# Substitution Analysis of a Computed Minibinder to DinB from *Flavilitoribacter nigricans*

The target is the damage-inducible protein DinB from *Flavilitoribacter nigricans*.

Target sequence: MGTIGYFKDLKVTSLQDPVNDIVKDWERAKAYTKEYLDAMPESSYGLKPTPEMRSFAEQMLHLTDANYGFASAATGVENPIGRGESENTADKSKENVTKLVMAGYDFVIDNIRKMTADQLNESVQLFGRFEMSKGTALAKCFEHQTHHRGQTTVYLRLAGVKPPQEKLF

Starting binder sequence: SEEELLEEIMGYTQAEAEEYIDEIMEESGGNKDGENIGDMLEMAMDYPDDRKLARMFVEAAVEILAEQ

Here is the predicted structure of the unmutated complex.
Amino acid sequence: MGTIGYFKDLKVTSLQDPVNDIVKDWERAKAYTKEYLDAMPESSYGLKPTPEMRSFAEQMLHLTDANYGFASAATGVENPIGRGESENTADKSKENVTKLVMAGYDFVIDNIRKMTADQLNESVQLFGRFEMSKGTALAKCFEHQTHHRGQTTVYLRLAGVKPPQEKLF
Amino acid sequence: SEEELLEEIMGYTQAEAEEYIDEIMEESGGNKDGENIGDMLEMAMDYPDDRKLARMFVEAAVEILAEQ
Repeated sequence: MGTIGYFKDLKVTSLQDPVNDIVKDWERAKAYTKEYLDAMPESSYGLKPTPEMRSFAEQMLHLTDANYGFASAATGVENPIGRGESENTADKSKENVTKLVMAGYDFVIDNIRKMTADQLNESVQLFGRFEMSKGTALAKCFEHQTHHRGQTTVYLRLAGVKPPQEKLF
Repeated sequence: SEEELLEEIMGYTQAEAEEYIDEIMEESGGNKDGENIGDMLEMAMDYPDDRKLARMFVEAAVEILAEQ
């Protein structure tokens, strides 16, 4: 009975930094993806589960290109790389793939940090067709990289490696 | 027709889709419509087992193509 106002005030204060909450999620995602990149043996970076699927390296570089594209659209910052530039790199070594993937996460994180809470509510039109808030566009980006990282658990198992422990927190 | 193109693209392998996107980018010179079409076709290829979602992206791309 006497706790309603107290919990409401605490909850509102906790929810007043939505930009930082998104940043924390992306920092966790960066660390989680790094664990996958580290766990995959160098010799298996070219592994394809079937001929029709991306290799492990291509999966990681694809999510990186998409991270740049989604974050550029959501934040309004010019995309610093060309279309498919990461996935099309000639050097698909573990070292170079890791460098490119981590730089993509840094681009997302650095530019989200520059946003205000009000900007998360501003409209953006993804792909010239799909209107949503900038916050929702960033959530779509987060879902996309999660999708591709999740697919790579199968790649790790095919390479004989136990996938890293789930990093929900 | 739009319907014929839609069904053709829905049948593409990843390699075929990538080649088609390259053609669109070359023909458009990288303009905004070409970029949007390319991005939507890439999104469709990201979800090969979700045919409804993939179809939504392909339909949107074909609609832009038809407006040209």

No binding was measured in this work; the structures and the effects of every substitution are computed.

## 1. Substitutions at positions 31, 38 and 40

The first variant combines N to S at position 31, G to Y at position 38 and M to L at position 40. In the starting design, N31 lies in a loop without steady target contact. G38, on binder helix 3, only grazes target R83, while M40 on the same helix packs against target F127, R129 and F130.

The interaction between the target and this variant is predicted to benefit, and the variant becomes the new parent. Y38 now packs against R83, and binder E35 adds packing to its salt bridge with the same arginine. L40 keeps F127 and F130 but loses R129, and binder F57 loses F127. A likely contribution comes from the tyrosine ring, which offers R83 a broad surface that glycine lacks, although the three substitutions are not separated.

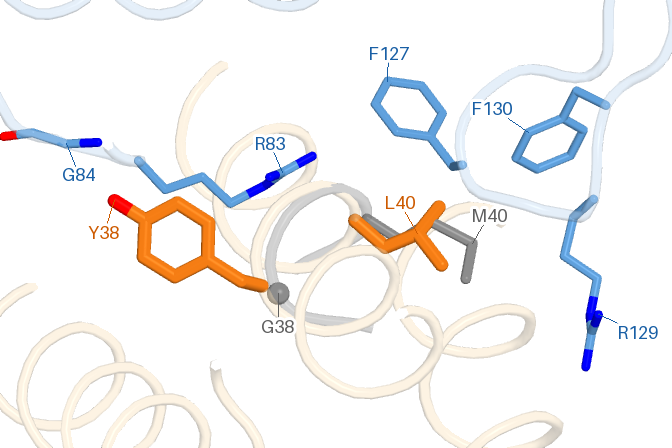
Close-up of M to L at position 40 and G to Y at position 38, with the old side chains in gray, the new ones in orange and target residues R83, G84, F127, R129 and F130 in blue. Each close-up shows one of several predicted models, with close polar atoms joined by dashes; the text goes by what most predictions agree on, which may be fewer bonds.

## 2. Substitutions at positions 42 and 48

This variant carries E to Q at position 42 and P to R at position 48. In the parent, E42 on helix 3 forms a salt bridge with target R54 but also sits near target E87, a like charge. P48, in the following loop, has no steady contact.

The paired substitutions are predicted to enhance affinity for the target, and both are carried forward. Q42 replaces the salt bridge with a hydrogen bond to R54, and R48 comes within marginal reach of target E52. Nearby, binder T13 packs on E52, while Q14 packs on R54 and shares a backbone-to-backbone hydrogen bond with E52. Neutral Q42 probably relieves the repulsion from E87 while remaining polar enough for R54.

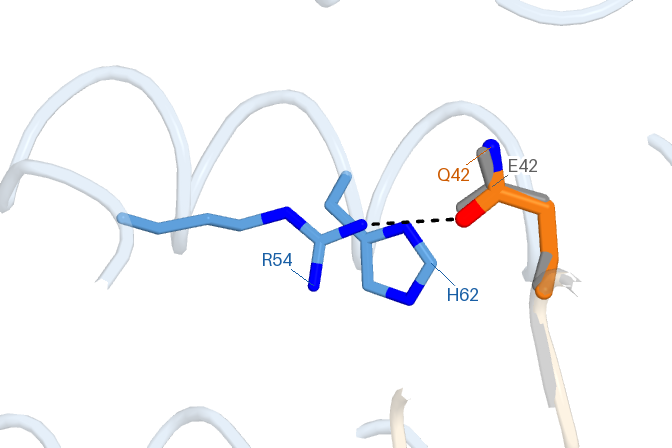
Close-up of E to Q at position 42, with target residues R54 and H62.

## 3. Substitutions at positions 35, 39 and 40

Three helix 3 residues change together: E to D at position 35, D to E at position 39 and L to F at position 40. In the parent, E35 and D39 both pack against target R83 and form salt bridges with it. D39 also packs on target F127, and L40 packs on F127 and F130.

The binder with these substitutions is predicted to underperform the parent by a wide margin, so the parent is retained. The model does not settle on a reliable placement for the variant, and no new contacts can be read from it. Both acids keep their charge, so a change in side-chain size is the likelier problem, but the responsible position remains unknown.

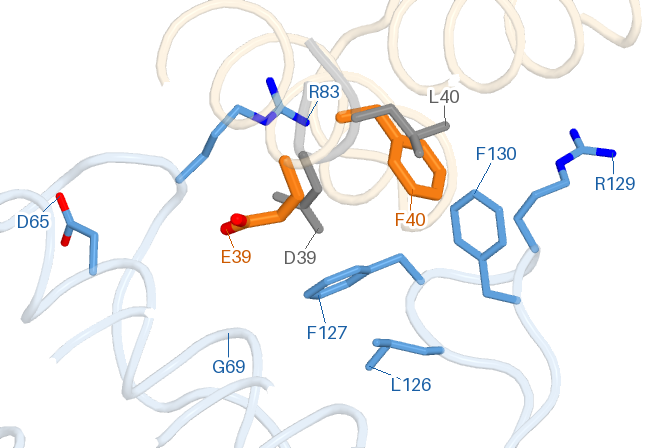
Close-up of L to F at position 40 and D to E at position 39, with target residues D65, G69, R83, L126, F127, R129 and F130.

## 4. Substitutions at positions 38 and 56

Here Y to E at position 38 is combined with M to L at position 56. The parent's Y38 packs against target R83, and M56, on binder helix 4, packs against target F130.

Once this variant is considered, binding to the target is expected to decrease greatly relative to the parent, which stays in place. E38 does form a salt bridge with R83, but E35 loses its own, keeping a hydrogen bond from its backbone to that arginine, and D39 no longer packs there. L56 still packs on F130. A plausible reading is that a third acid competes with E35 and D39 for one arginine, at the expense of the tyrosine's packing surface.

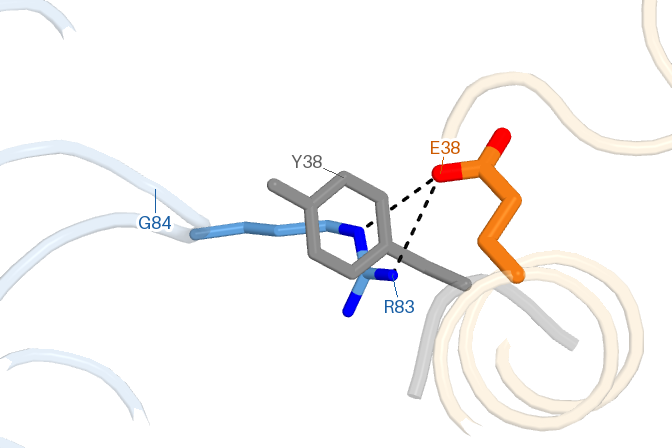
Close-up of Y to E at position 38, with target residues R83 and G84.

## 5. Substitutions at positions 12, 13 and 62

This variant combines Y to W at position 12, T to S at position 13 and V to I at position 62. Y12, in a loop, and V62, on helix 4, have no steady target contact in the parent. T13, beside Y12, packs on target E52.

The binder bearing these substitutions is predicted to engage the target more tightly than the parent does, and it becomes the new parent. S13 still packs on E52, while W12 and I62 remain without steady contact. The direct contacts therefore do not explain the gain, nor can it be assigned to one substitution.

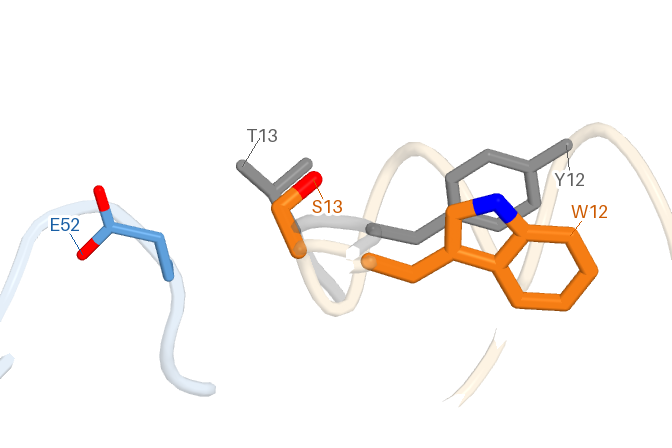
Close-up of T to S at position 13 and Y to W at position 12, with target residue E52.

## 6. Substitutions at positions 38, 39 and 40

Three adjacent residues on helix 3 change: Y to A at position 38, D to F at position 39 and L to N at position 40. In the parent, Y38 packs on target R83 and its side chain hydrogen-bonds to the backbone of target G84. D39 packs on R83 and F127 and forms a salt bridge with R83; L40 packs on F127 and F130.

The predicted affinity class for this variant is severely compromised, and the parent stands. A38 still packs on R83, F39 packs on target G69 and F127, and N40 hydrogen-bonds to the backbone of F127. Binder M25, N36 and Q42 gain packing on R83, G128 and H62 respectively, but S13 and Q14 lose their contacts with E52 and R54. The loss of D39's negative charge opposite R83 may contribute, though this combination cannot isolate it.

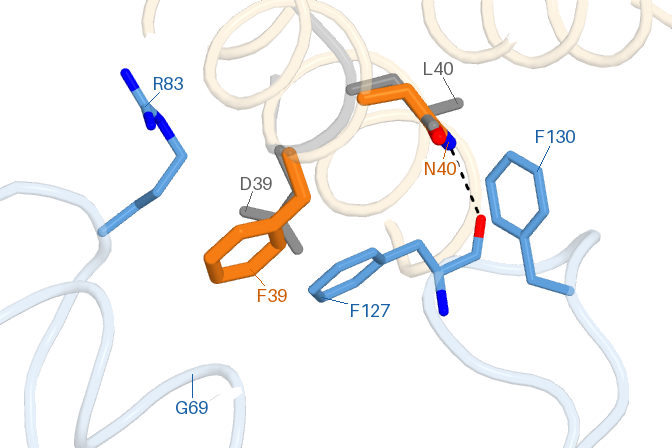
Close-up of D to F at position 39 and L to N at position 40, with target residues G69, R83, F127 and F130.

## 7. Substitution at position 39

D to F at position 39 is now made alone. The parent's D39 combines a salt bridge to target R83 with packing on R83 and F127.

The interaction between the target and this variant is predicted to suffer badly, and the parent is kept. F39 packs on target G69 and F127. M25 gains packing on R83 and Q42 on H62, but the salt bridges of E18 with R54 and E35 with R83 disappear, as does M43's packing on F127. With no other substitution present, the loss belongs to position 39, where an uncharged ring cannot replace the acid's pairing with R83.

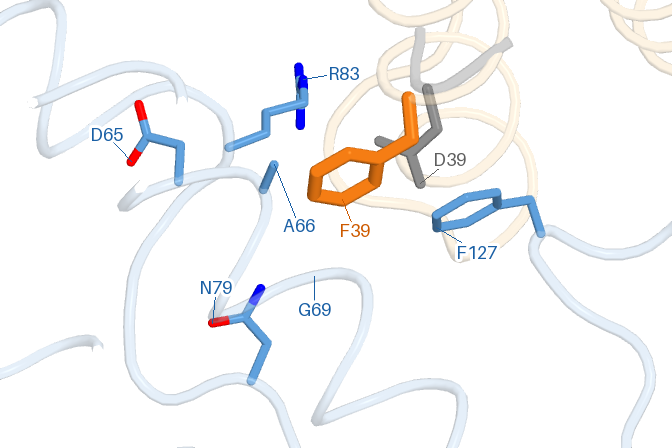
Close-up of D to F at position 39, with target residues D65, A66, G69, N79, R83 and F127.

## 8. Substitutions at positions 36 and 38

This variant combines N to Q at position 36 with Y to M at position 38. In the parent, N36 packs on target F127; Y38 packs on R83 and hydrogen-bonds through its side chain to the backbone of G84.

The paired substitutions are predicted to reduce affinity for the target sharply, and neither is carried forward. The variant has no dependable modelled placement, so its contacts cannot be compared. Methionine lacks both the ring and the hydroxyl of tyrosine, which may matter at position 38, but the longer amide at position 36 could equally be at fault.

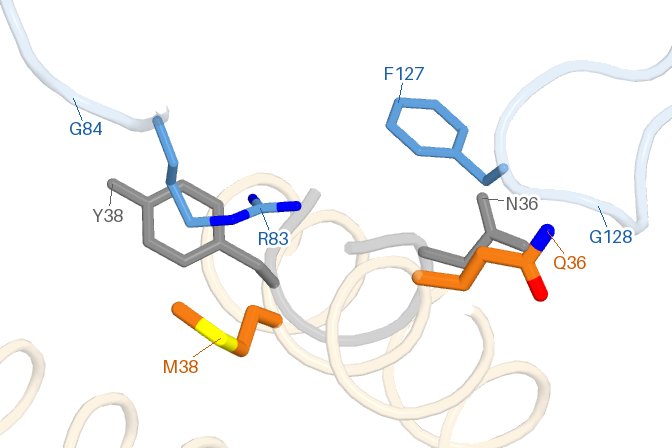
Close-up of N to Q at position 36 and Y to M at position 38, with target residues R83, G84, F127 and G128.

## 9. Substitutions at positions 12, 16 and 62

The substitutions are W to F at position 12, E to D at position 16 and I to V at position 62. None of the three parent residues, located in a loop, helix 2 and helix 4 respectively, has steady contact with the target.

The binder with these substitutions is predicted to underperform the parent, which is retained. The new residues also lack steady contact, and the one recorded gain is packing of binder Q14 on target M53. The contacts do not account for the loss. Smaller hydrophobic side chains at positions 12 and 62 might matter indirectly, but E to D at position 16 is not excluded.

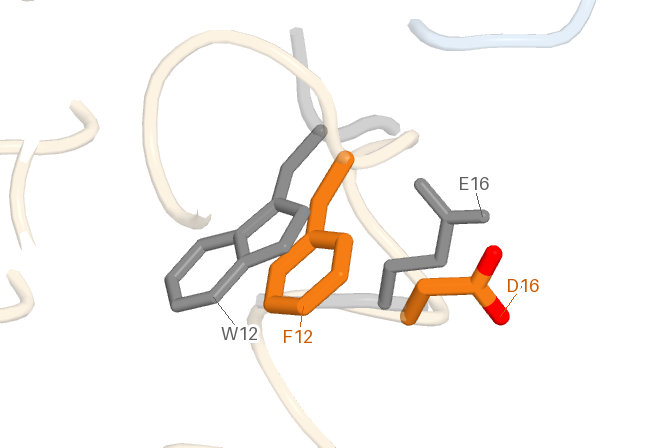
Close-up of W to F at position 12 and E to D at position 16, with no target residue near enough to be drawn.

## 10. Substitution at position 39

D to S at position 39 is tested alone. The parent's aspartate forms a salt bridge with target R83 and packs on both R83 and F127.

Once this variant is considered, binding to the target is expected to decrease greatly relative to the parent, which remains unchanged. S39 keeps its packing on F127 but loses both interactions with R83, and M25's new packing on that arginine does not compensate. Serine is small and polar but uncharged, so the missing negative charge is the likely cause.

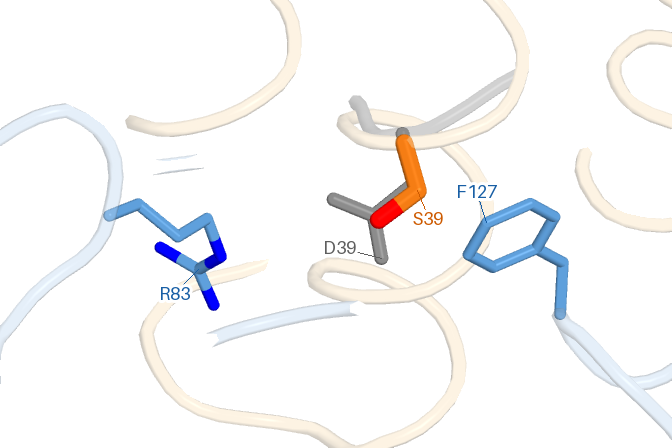
Close-up of D to S at position 39, with target residues R83 and F127.

## 11. Substitution at position 43

This variant carries M to N at position 43. M43, on helix 3, packs on target F70, F127 and H144 in the parent.

The binder bearing N43 is predicted to engage the target less tightly than the parent does, and the substitution is not carried forward. N43 makes only marginal contact with the same three residues. A shorter, polar amide probably suits this largely aromatic surface less well than methionine's hydrophobic chain.

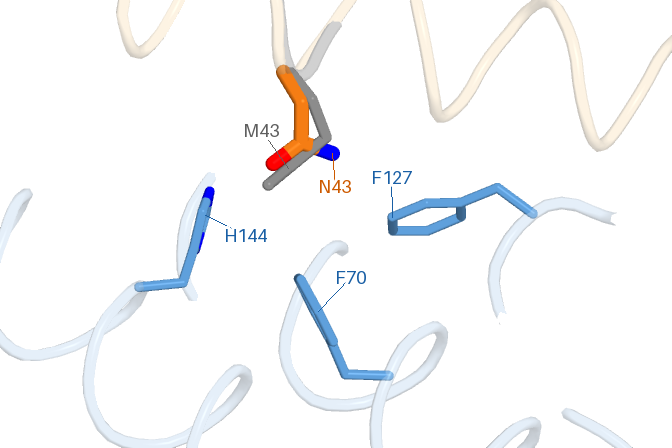
Close-up of M to N at position 43, with target residues F70, F127 and H144.

## 12. Substitutions at positions 36 and 39

Here N to E at position 36 accompanies D to G at position 39. In the parent, N36 packs on target F127, while D39 packs on F127 and R83 and forms a salt bridge with R83.

The predicted affinity class for this variant is severely compromised, leaving the parent in place. E36 packs on F127 and G128 and gains a side-chain hydrogen bond to the backbone of G128. G39 only grazes F127 and has no contact with R83, although M25 now packs there. Glycine has no side chain to supply the lost charge, which may outweigh the gains at position 36.

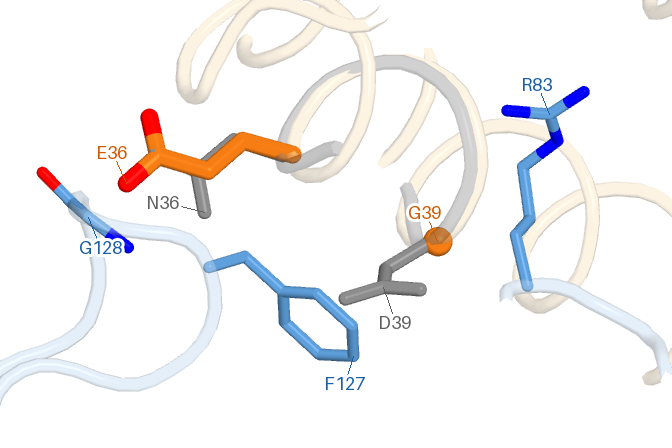
Close-up of N to E at position 36 and D to G at position 39, with target residues R83, F127 and G128.

## 13. Substitutions at positions 36, 46 and 64

This variant combines N to Y at position 36, D to N at position 46 and I to W at position 64. The parent's N36 packs on target F127, and I64, on helix 4, packs on R129. D46, on helix 3, forms a salt bridge with target R54, hydrogen-bonds with H62, H144 and H148, and packs on H62 and H148; its backbone also hydrogen-bonds to H147.

The interaction between the target and this variant is predicted to suffer badly, and the parent is retained. No trustworthy arrangement emerges from the model, so the new contacts are unknown. Asparagine removes the charge that D46 offers R54, a possible cause, but two much larger side chains arrive at the same time.

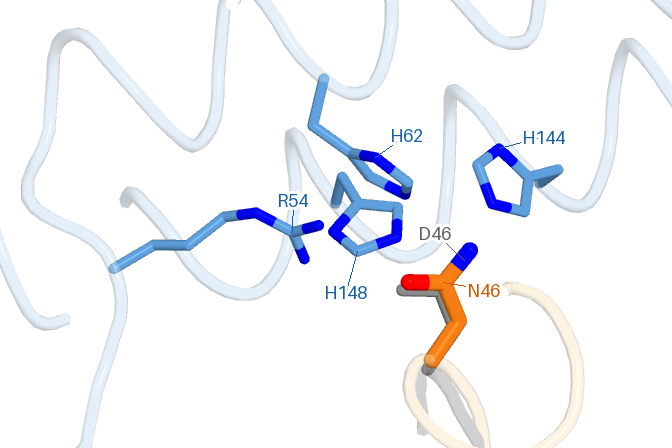
Close-up of D to N at position 46, with the variant laid onto the earlier design's pose and target residues R54, H62, H144 and H148 shown.

## 14. Substitutions at positions 35, 46 and 56

The substitutions are E to Q at position 35, D to M at position 46 and M to Y at position 56. In the parent, E35 packs on and forms a salt bridge with target R83, D46 joins R54 and the histidine cluster as described above, and M56 packs on F130.

The combined substitutions are predicted to reduce affinity for the target sharply, and none is adopted. The modelled placement is again too uncertain to reveal what replaces the old contacts. Two acids that pair with target arginines become uncharged, a plausible source of the loss, but M to Y at position 56 may also contribute.

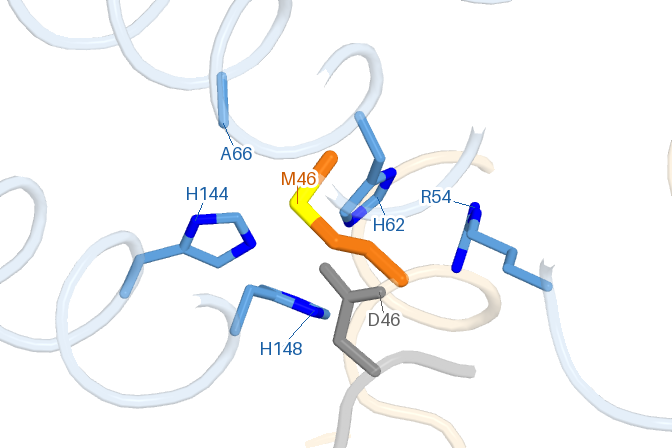
Close-up of D to M at position 46, with target residues R54, H62, A66, H144 and H148.

## 15. Substitutions at positions 14, 56 and 63

This variant carries Q to E at position 14, M to D at position 56 and E to D at position 63. In the parent, Q14 on helix 2 shares a backbone-to-backbone hydrogen bond with target E52 and packs on R54. On helix 4, M56 packs on F130 and E63 forms a salt bridge with R129.

The binder with these substitutions is predicted to underperform the parent by a wide margin, so the parent continues. E14 keeps the backbone bond and packs on E52, M53 and R54. D56 and D63, however, retain only marginal contact with F130 and R129. A short, charged residue against aromatic F130 is a likely liability, though its share of the loss is not isolated.

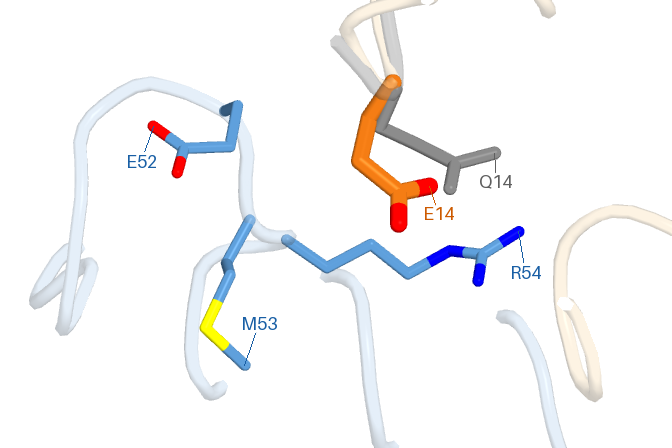
Close-up of Q to E at position 14, with target residues E52, M53 and R54.

## 16. Substitutions at positions 35, 56 and 64

Here E to R at position 35 is combined with M to V at position 56 and I to L at position 64. The parent's E35 packs on target R83 and forms a salt bridge with it, M56 packs on F130, and I64 packs on R129.

Once this variant is considered, binding to the target is expected to decrease greatly relative to the parent, which is kept. V56 and L64 preserve the packing of their predecessors. R35 packs on R83 and its side chain hydrogen-bonds to the backbone of target I81, but D39 loses both its packing and its salt bridge with R83. Placing a positive charge beside R83 probably disturbs this acidic cluster.

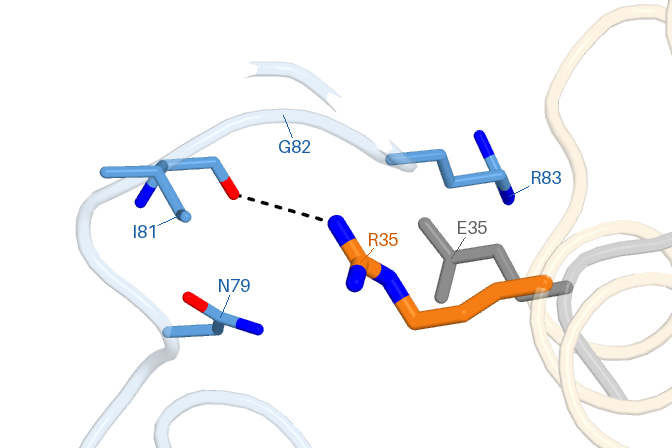
Close-up of E to R at position 35, with target residues N79, I81, G82 and R83.

## 17. Substitution at position 11

G to E at position 11 is made alone. G11, on binder helix 1, has no steady target contact in the parent.

The binder bearing E11 is predicted to engage the target more tightly than the parent does, and the substitution is adopted. E11 makes no steady contact either. M25 gains packing on target R83, but the same gain accompanies several weaker variants, so it does not explain the improvement.

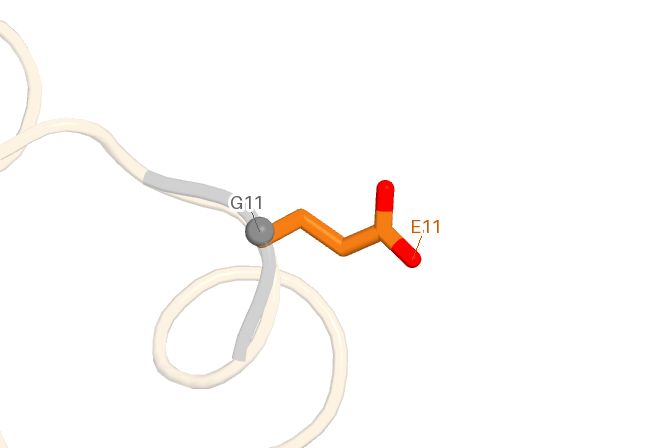
Close-up of G to E at position 11, with no target residue near enough to be drawn.

## The best design

The E11 variant is the overall best and is predicted to bind far better than the starting design. It also carries W12, S13, S31, Y38, L40, Q42, R48 and I62.

Final binder sequence: SEEELLEEIMEWSQAEAEEYIDEIMEESGGSKDGENIYDLLQMAMDYRDDRKLARMFVEAAIEILAEQ

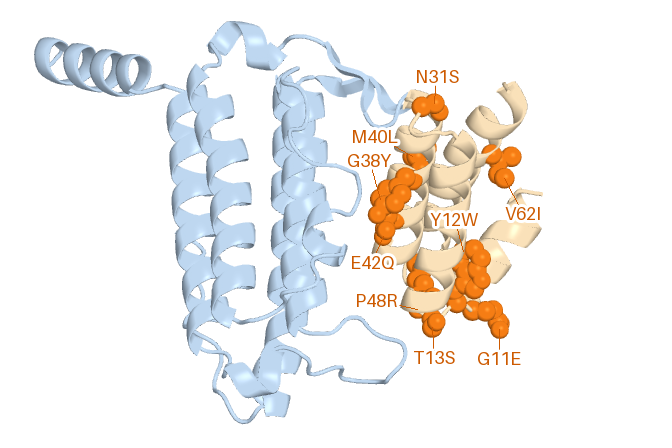
The whole final complex, with the target in pale blue, the binder in pale orange and the side chains that differ from the start as orange spheres.

## What this target wants from a binder

The predictions favor a helix 3 that presents acids to target R83 and R54 and hydrophobic side chains to the aromatic surface around F127. Position 39 has the clearest requirement: aspartate is preferred, since phenylalanine and serine each fail alone. Glutamate and glycine also fail there, but only in combinations.

Glutamate at position 35 and aspartate at position 46 appear to need their charge, and tyrosine at position 38 appears to need its ring. The evidence is less certain here because every replacement of these residues comes with other changes. Glutamine at position 42 suits the space between R54 and E87, although it arrives together with R48.

For the hydrophobic surface, methionine at position 43 is favored over asparagine by a direct test. Leucine at position 40 and methionine at position 56 fit the region around F130, but their alternatives are tested only in company. The same caution applies to asparagine at position 36, glutamate at position 63 and isoleucine at position 64.

The predictions advise against removing the acid at position 39, adding a further acid at position 38, or placing a positive charge at position 35. A new contact is not sufficient in itself, since several weaker variants gain some. Conversely, positions away from the target deserve attention: glutamate at position 11 helps without touching it, for reasons the contacts do not reveal.